Mutations at the interface of a nanobody with an ABM domain-containing protein

The starting design is a nanobody modelled against the strands and one helix of an ABM domain-containing protein from Alphaproteobacteria. Every structure and binding outcome here comes from prediction, not measurement.

Target sequence: MQQDAVIEWAPFRTKPGVTAEAVIAAADEVQKDFLAHQPGFVSRELLRGGDGEWTDLVVWESRAAVDAAMQKVADDPVCGRYFSLMDMGEHRTAAYSCLGG

Starting nanobody: QVQLQESGGGLVQPGGSLRLSCAASGRTSNILTASWFRQAPGKEREFVATAYYLSGSTFYADSVQGRFTVSRDNAKNTVYLQMNSLKPEDTAVYYCAIAQLLTPGKARLYWGQGTQVTVSS

The two are predicted to dock like this:
């Protein structure tokens, strides 16, 4: 069986002073406690870029699965703690809306 | 096209072990992930484990962490799930899923037919 799937990639930067260990730990909690329970979730890889730069690469079965998950993000405390590590500048809004709300 | 074949399921007692295999054939370039999911009767499919092709790392659901290990044999285009310390709660049909990169923003997702794992006294 095969199907077309959606890749979301969401670059972000961390706030000053946030350690890589803190980002990795929070991202793992989001995957275990939120993403892994979402209908249509396939996989998430956290990629590390330059200093303070990261990307979430997420595979979903469909755009509908992404949209459904995003409706739940605002009320999820694990997602909220992850987003609190991010520098949410205006020019980054589109890239983070799928995960950050 | 990629075709997937799972094998290695069966009946095992609690505390036992099984190794599942997922052999991929066809056009297997540009694979992003190989993942295992499981579905018990009357329940939604749940994530079990992933092997990441880019980084070489792995990730596990909390319910299997420390008991299950996902690994790859690239020469055989095969992904394995070693399942140790099996519990009745692990009873399910196990599915292999391969995500293949097509273009930025899109992947092709392939599913195997599933292999039954039954953990019972």
């Amino acid at each position: 069986m095969q199907q077309d799937a959606v890749i979301e990639w969401a670059p972000f930067r961390t706030k000053p002073g946030v350690t890589a260990e803190a980002v990795i730990a929070a991202a793992d909690e989001v995957q275990k406690d939120f993403l892994a329970h979402q209908p249509g979730f396939v996989s998430r890889e956290l990629l590390r870029g330059g200093d303070g730069e990261w990307t979430d690469l997420v595979v979903w079965e469909s755009r509908a699965a992404v949209d459904a998950a995003m409706q739940k993000v605002a009320d999820d405390p694990v997602c909220g703690r992850y987003f609190s590590l991010m520098d949410m500048g205006e020019h980054r809004t589109a890239a983070y809306s799928c995960l950050g709300g | 096209q990629v075709q997937l074949q799972e094998s290695g399921g069966g009946l095992v007692q609690p505390g036992g072990s099984l190794r599942l295999s997922c052999a991929a054939s066809g056009r297997t370039s540009n694979i992003l992930t190989a993942s295992w999911f499981r579905q018990a009767p009357g329940k939604e499919r749940e994530f079990v484990a992933t092997a990441y092709y880019l980084s070489g790392s792995t990730f596990y659901a909390d319910s299997v962490q420390g008991r299950f290990t996902v690994s790859r044999d690239n020469a055989k285009n095969t992904v394995y799930l070693q399942m140790n310390s099996l519990k009745p709660e692990d009873t399910a049909v196990y599915y292999c899923a391969i995500a293949q990169l097509l273009t930025p923003g899109k992947a092709r997702l392939y599913w195997g037919q599933g292999t039954q794992v039954t953990v019972s006294s």

Numbering runs sequentially along each chain, not by an antibody scheme, and residues are the binder's unless marked as the target's. CDR3 and the adjoining framework lie along the target's first strand, where Gly105, Ala107, Leu109 and Trp111 pair backbone to backbone with target Ile7, Ala5, Gln3 and Met1, respectively. CDR1 meets target Ser43, and CDR2 reaches from target Glu45 to the helix around target Gln31.

The first mutant changes Tyr52 to Arg. The tyrosine hydrogen-bonds to target Gln31 and the backbone of target Arg44, and rests against target Arg44 and Glu45. With this mutation, the binder is predicted to hold the target about as firmly, and the start remains the running best. Arginine keeps the hydrogen bonds, and Leu54 gains contacts with target Glu45 and Leu47, but repulsion from target Arg44 may cancel any benefit.

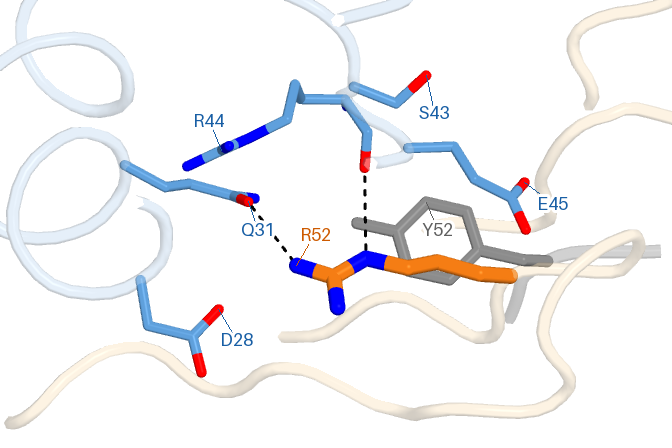
Tyr52 to Arg, with the old side chain gray, the new one orange and target residues, including Gln31, Arg44 and Glu45, blue. Throughout, dashed lines are the polar contacts of just the one model drawn; only those that persist from model to model count as bonds in the text.

The next mutant combines Leu102 to Phe, Gly105 to Ser and Arg108 to Gly in CDR3. Leu102 grazes target Asp4, Gly105 pairs with target Ile7, and Arg108 lies against target Gln2 and Gln3 while forming a salt bridge with target Asp4. The binder is now expected to bind less readily. The salt bridge and the backbone bonds at positions 105 and 107 disappear, suggesting a loosened strand pairing.

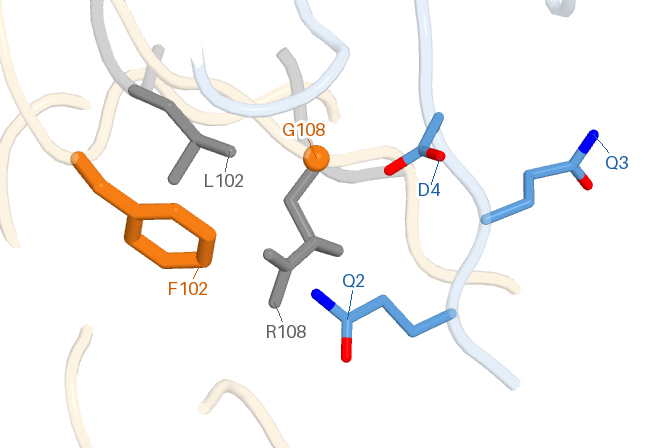
Arg108 to Gly and Leu102 to Phe, beside target Gln2, Gln3 and Asp4.

Thr33 to Ser, Leu54 to Gly and Ser55 to Leu come together. Thr33 sits against target Ser43, while Leu54 brushes target Glu45 and Ser55 hydrogen-bonds to it through backbone and side chain. The variant is predicted to bind far less avidly than the running best. It has no reliable placement on the target, so the lost Ser55 hydroxyl is only a possible cause.

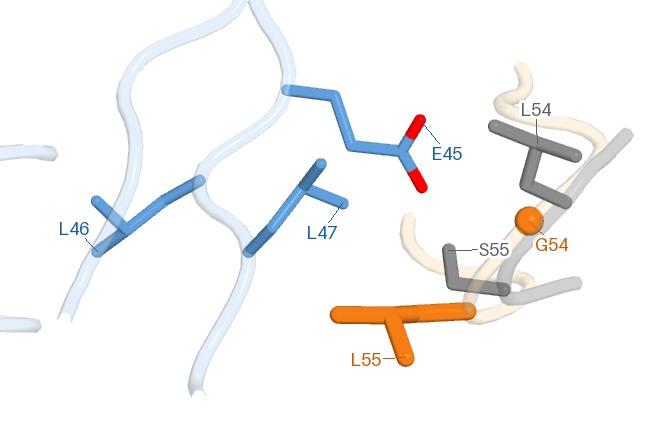
Ser55 to Leu and Leu54 to Gly, near target Glu45, Leu46 and Leu47.

Another mutant carries Ser35 to Phe, Tyr52 to Gln, Ser55 to His and Leu109 to Val. Ser35 lightly touches target Val42 and Ser43, Tyr52 and Ser55 engage target Glu45, and Leu109 fits against target Gln3, Val42 and Glu61. With these mutations, the modelled binder holds the target far less firmly. Its position is uncertain, and no single mutation can be blamed.

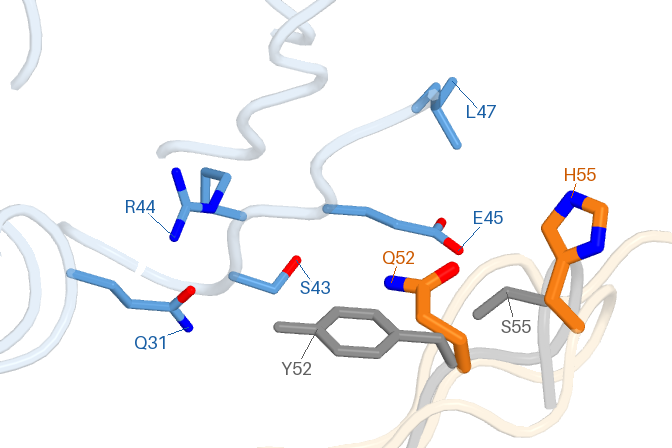
Tyr52 to Gln and Ser55 to His, laid onto the earlier design's pose near target Gln31, Arg44 and Glu45.

Tyr52 to Asn is then joined by Phe59 to His and Pro104 to Ile. Tyr52 links target Gln31 and Arg44, Phe59 covers target Asp28, Gln31 and Lys32, and Pro104 has no lasting contact. The binder is now predicted to bind more readily, and this mutant becomes the running best. Asn52 keeps the bond to the target Arg44 backbone, His59 rests on target Gln31, and Ile104 stays free. Leu32 gains contact with target Ile7, and Leu54 with target Glu45. Smaller polar side chains may suit this charged surface, although the mutations' effects cannot be separated.

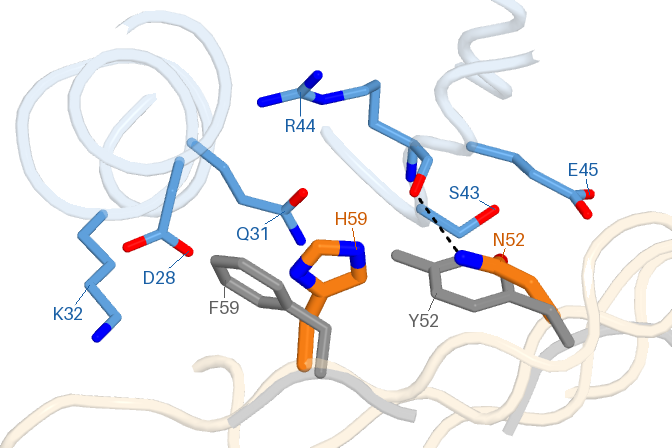
Tyr52 to Asn and Phe59 to His, with target Asp28, Gln31, Lys32 and Arg44.

On this new background, Tyr53 to Arg, Ser55 to Thr and Leu109 to Asn are combined. Tyr53 skims target Glu45, Ser55 bonds to it, and Leu109 contacts target Gln3 and Val42. The variant is expected to bind far less avidly than the running best. No dependable arrangement emerges, but a polar amide plausibly replaces leucine poorly beside a valine.

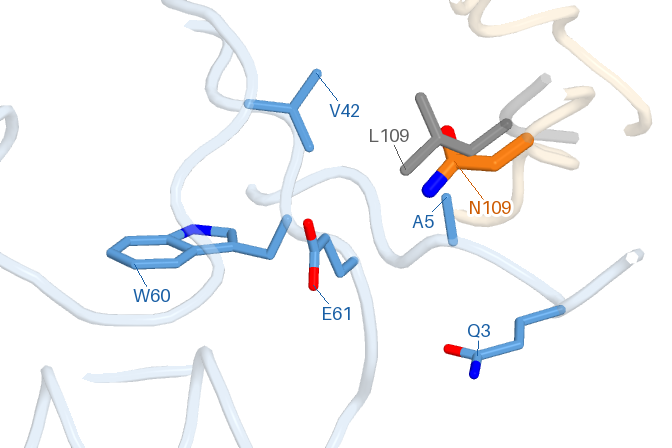
Leu109 to Asn, among target Gln3, Ala5, Val42 and Glu61.

Tyr53 to Arg recurs with Gly105 to Tyr and Leu109 to Ser. Tyr53 borders target Glu45, while Gly105 and Leu109 pair with target Ile7 and Gln3. With these mutations, the binder is computed to hold the target far less firmly. Its contacts cannot be assigned, though crowding at 105 or lost nonpolar surface at 109 could disturb the pairing.

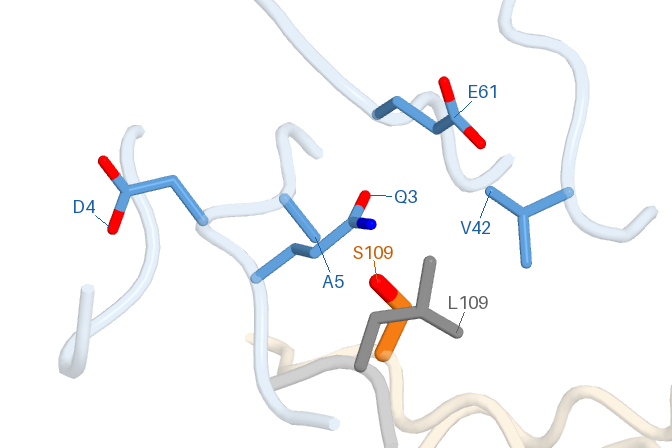
Leu109 to Ser, beside target Gln3, Val42 and Glu61.

The following mutant has Asn52 to Gly, Ala99 to Ile and Leu109 to Phe. Asn52 bonds to the target Arg44 backbone, Ala99 touches target Val59, and Leu109 meets target Val42. The binder is now predicted to bind far less readily. The complex is poorly defined, perhaps because the larger CDR3 side chains lack room against these valines.

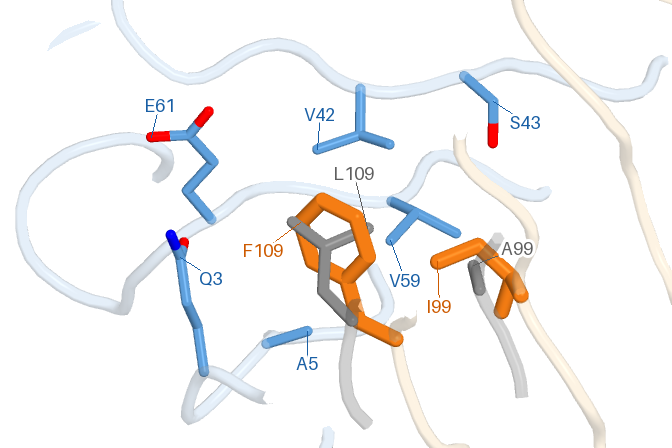
Leu109 to Phe and Ala99 to Ile, near target Val42 and Val59.

Thr50 to Tyr, Ser55 to Arg, Ala99 to Val and Gly105 to Ile are tried together. Thr50 grazes target Val42 and Ser43, and the others contact target Glu45, Val59 and Ile7, respectively. The variant is modelled as binding far less avidly than the running best. It cannot be placed with confidence, but every replacement adds bulk, so crowding is plausible.

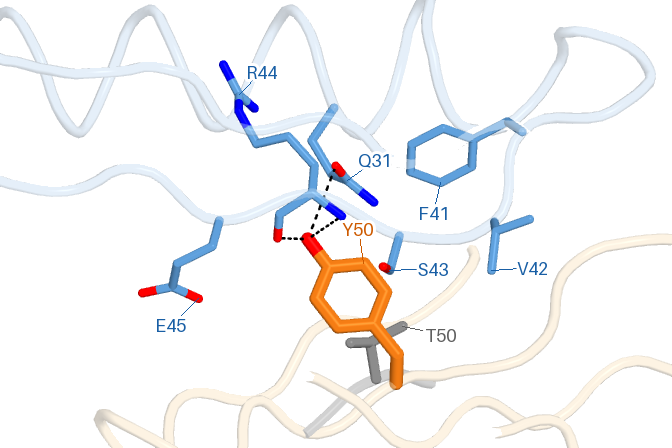
Thr50 to Tyr, with target Gln31, Val42, Ser43 and Arg44.

Next come Ser55 to Gly, Gly56 to Ala, Gly105 to Leu and Lys106 to Ile. Ser55 bonds to target Glu45, which Gly56 brushes, while Gly105 pairs with target Ile7 and Lys106 skims target Ala5 and Ile7. With these mutations, the binder is expected to hold the target far less firmly. The backbone bonds at 55 and 105 survive, and the framework gains contacts with target Lys32. However, the serine's side-chain bond is gone, as is the packing of Leu54 on target Glu45 and Ala99 on target Val59. These losses may explain part of the drop.

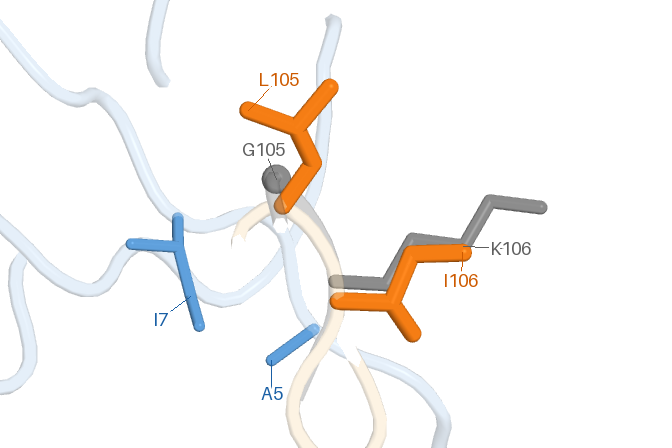
Gly105 to Leu and Lys106 to Ile, alongside target Ala5 and Ile7.

Another mutant brings Thr28 to Ile, Leu32 to Ile, Tyr53 to Trp and Ile104 to Val. Leu32 rests on target Ile7, Tyr53 grazes target Glu45, and the other two have no persistent contact. The binder is now computed to bind more readily, and all four mutations are carried forward. Ile32 and Trp53 keep their predecessors' contacts, and Val104 just reaches target Trp9. So small a change in contacts does not explain the gain.

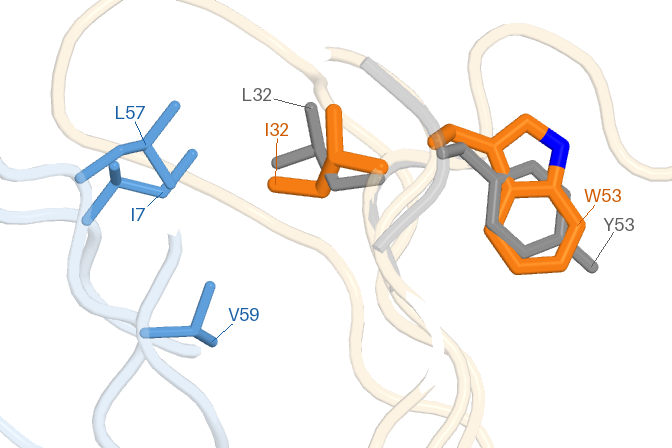
Leu32 to Ile and Tyr53 to Trp, with target Ile7, Leu57 and Val59.

Thr33 to Ser is then tested alone. In the running best, this CDR1 threonine both hydrogen-bonds to target Ser43 and presses against it. The variant is predicted to bind more avidly and becomes the running best. Serine keeps the hydrogen bond, and neighbouring Ile32 now reaches target Val59. Removing the methyl group probably lets the loop settle closer while preserving the useful hydroxyl.

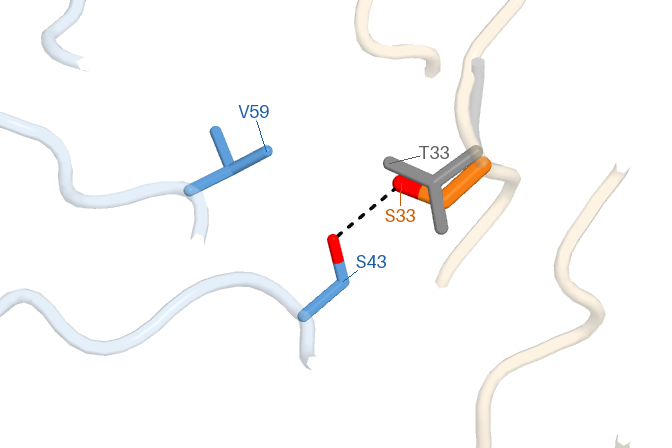
Thr33 to Ser, beside target Ser43 and Val59.

Thr50 to Gln, Ala107 to Ile and Tyr110 to Leu follow. Thr50 lightly meets target Val42 and Ser43, Ala107 pairs with target Ala5 and touches target Ile7, and Tyr110 lies on target Gln2. With these mutations, the modelled binder holds the target less firmly. Gln50 adds hydrogen bonds to target Gln31 and Arg44, but Gly105 loses its bond to target Ile7, and Ile32 leaves target Ile7 and Val59. The bulkier residue at 107 may wedge this region apart.

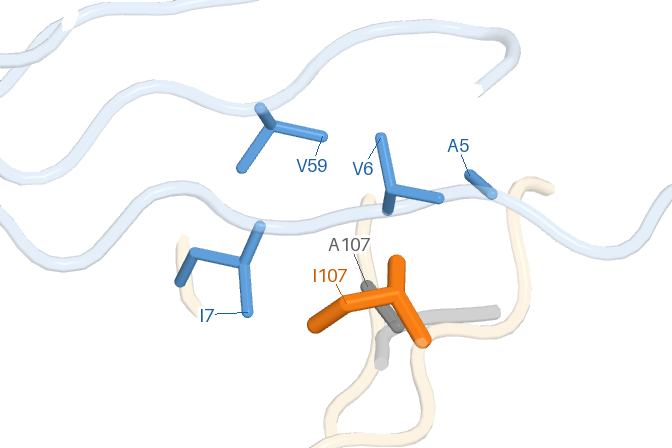
Ala107 to Ile, near target Ala5, Val6, Ile7 and Val59.

A CDR2 mutant combines Asn52 to Ser, Trp53 to Tyr, Leu54 to Arg and Ser55 to Gly. The old residues surround target Glu45, with Asn52 also bonding to target Arg44 and Leu54 touching target Leu47. The binder is now expected to bind less readily. Gly56 gains a bond to target Glu45 and His59 to the target Arg44 backbone. These apparently fail to make up for the lost Leu54 packing and the side-chain bonds of Asn52 and Ser55.

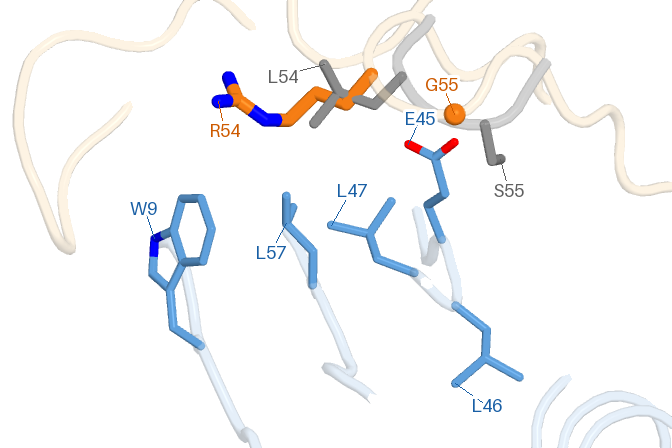
Leu54 to Arg and Ser55 to Gly, with target Glu45, Leu47 and Leu57.

Ala107 to Leu alone replaces the small residue that pairs with target Ala5 and touches target Ile7. The variant is predicted to bind less avidly than the running best. Leucine spreads over target Ala5, Val6, Ile7 and Val59, yet the bond from Gly105 to target Ile7 breaks, as it does in the Ile107 mutant. Extra bulk here seems to cost more in backbone pairing than it returns in packing.

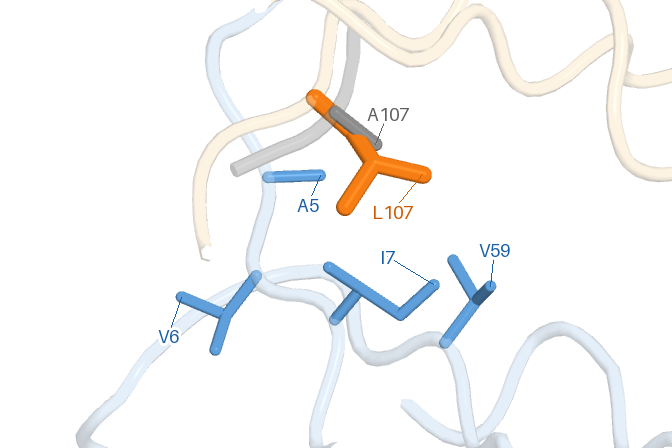
Ala107 to Leu, among target Ala5, Val6, Ile7 and Val59.

Ser33 to Lys is combined with Trp53 to Tyr, Lys106 to Gln and Tyr110 to Ile. Ser33 bonds to target Ser43, Tyr110 rests on target Gln2, Trp53 skims target Glu45, and Lys106 brushes target Ala5 and Ile7. With these mutations, the binder is computed to hold the target far less firmly. No trustworthy pose results. A long lysine may not fit where serine outperforms threonine, though its effect is not isolated.

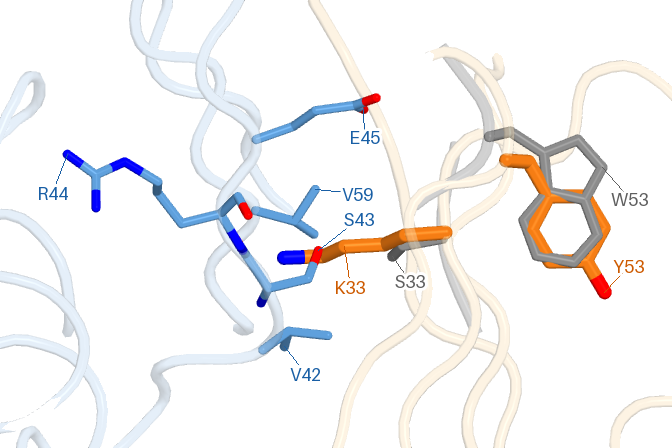
Ser33 to Lys and Trp53 to Tyr, laid onto the earlier design's pose near target Ser43, Glu45 and Val59.

The best design overall is the one produced by the lone Thr33 to Ser mutation. It differs from the start by Ile28, Ile32, Ser33, Asn52, Trp53, His59 and Val104, and is predicted to bind far better, through a confidently modelled interface.

Final nanobody: QVQLQESGGGLVQPGGSLRLSCAASGRISNIISASWFRQAPGKEREFVATANWLSGSTHYADSVQGRFTVSRDNAKNTVYLQMNSLKPEDTAVYYCAIAQLLTVGKARLYWGQGTQVTVSS

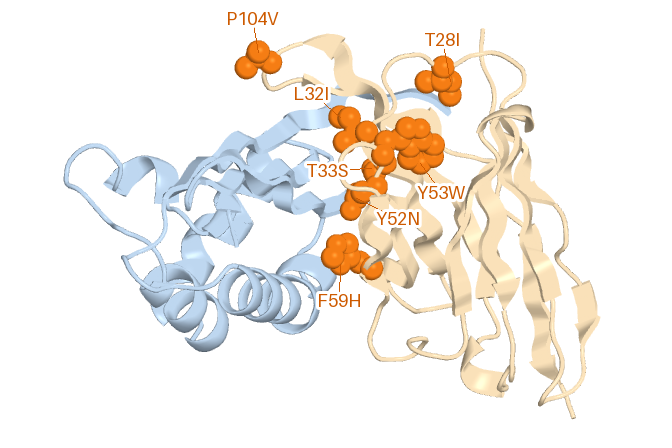
The final complex, with the target pale blue, the binder pale orange and side chains that differ from the start as orange spheres.

The predictions favor a binder that keeps its backbone paired with the target's first strand through Gly105, Ala107, Leu109 and Trp111. Position 107 does best small, and position 33 with a small hydroxyl side chain facing target Ser43; both preferences have support from single mutations. Evidence from combined mutations is less direct. It favors nonpolar contact from Ile32, Ala99 and Leu109 to the patch formed by target Ile7, Val42 and Val59. In CDR2, it favors a side chain at 52 that hydrogen-bonds to the target Arg44 backbone, leucine at 54 against target Leu47, serine at 55 for target Glu45, and possibly histidine at 59 beside target Gln31.

The predictions disfavor added bulk at 107, and every mutant that replaces Ser55, Ala99, Gly105 or Leu109 fares worse, although always with other mutations present. New contacts are best avoided when they come at the expense of the strand pairing or the fit around target Glu45.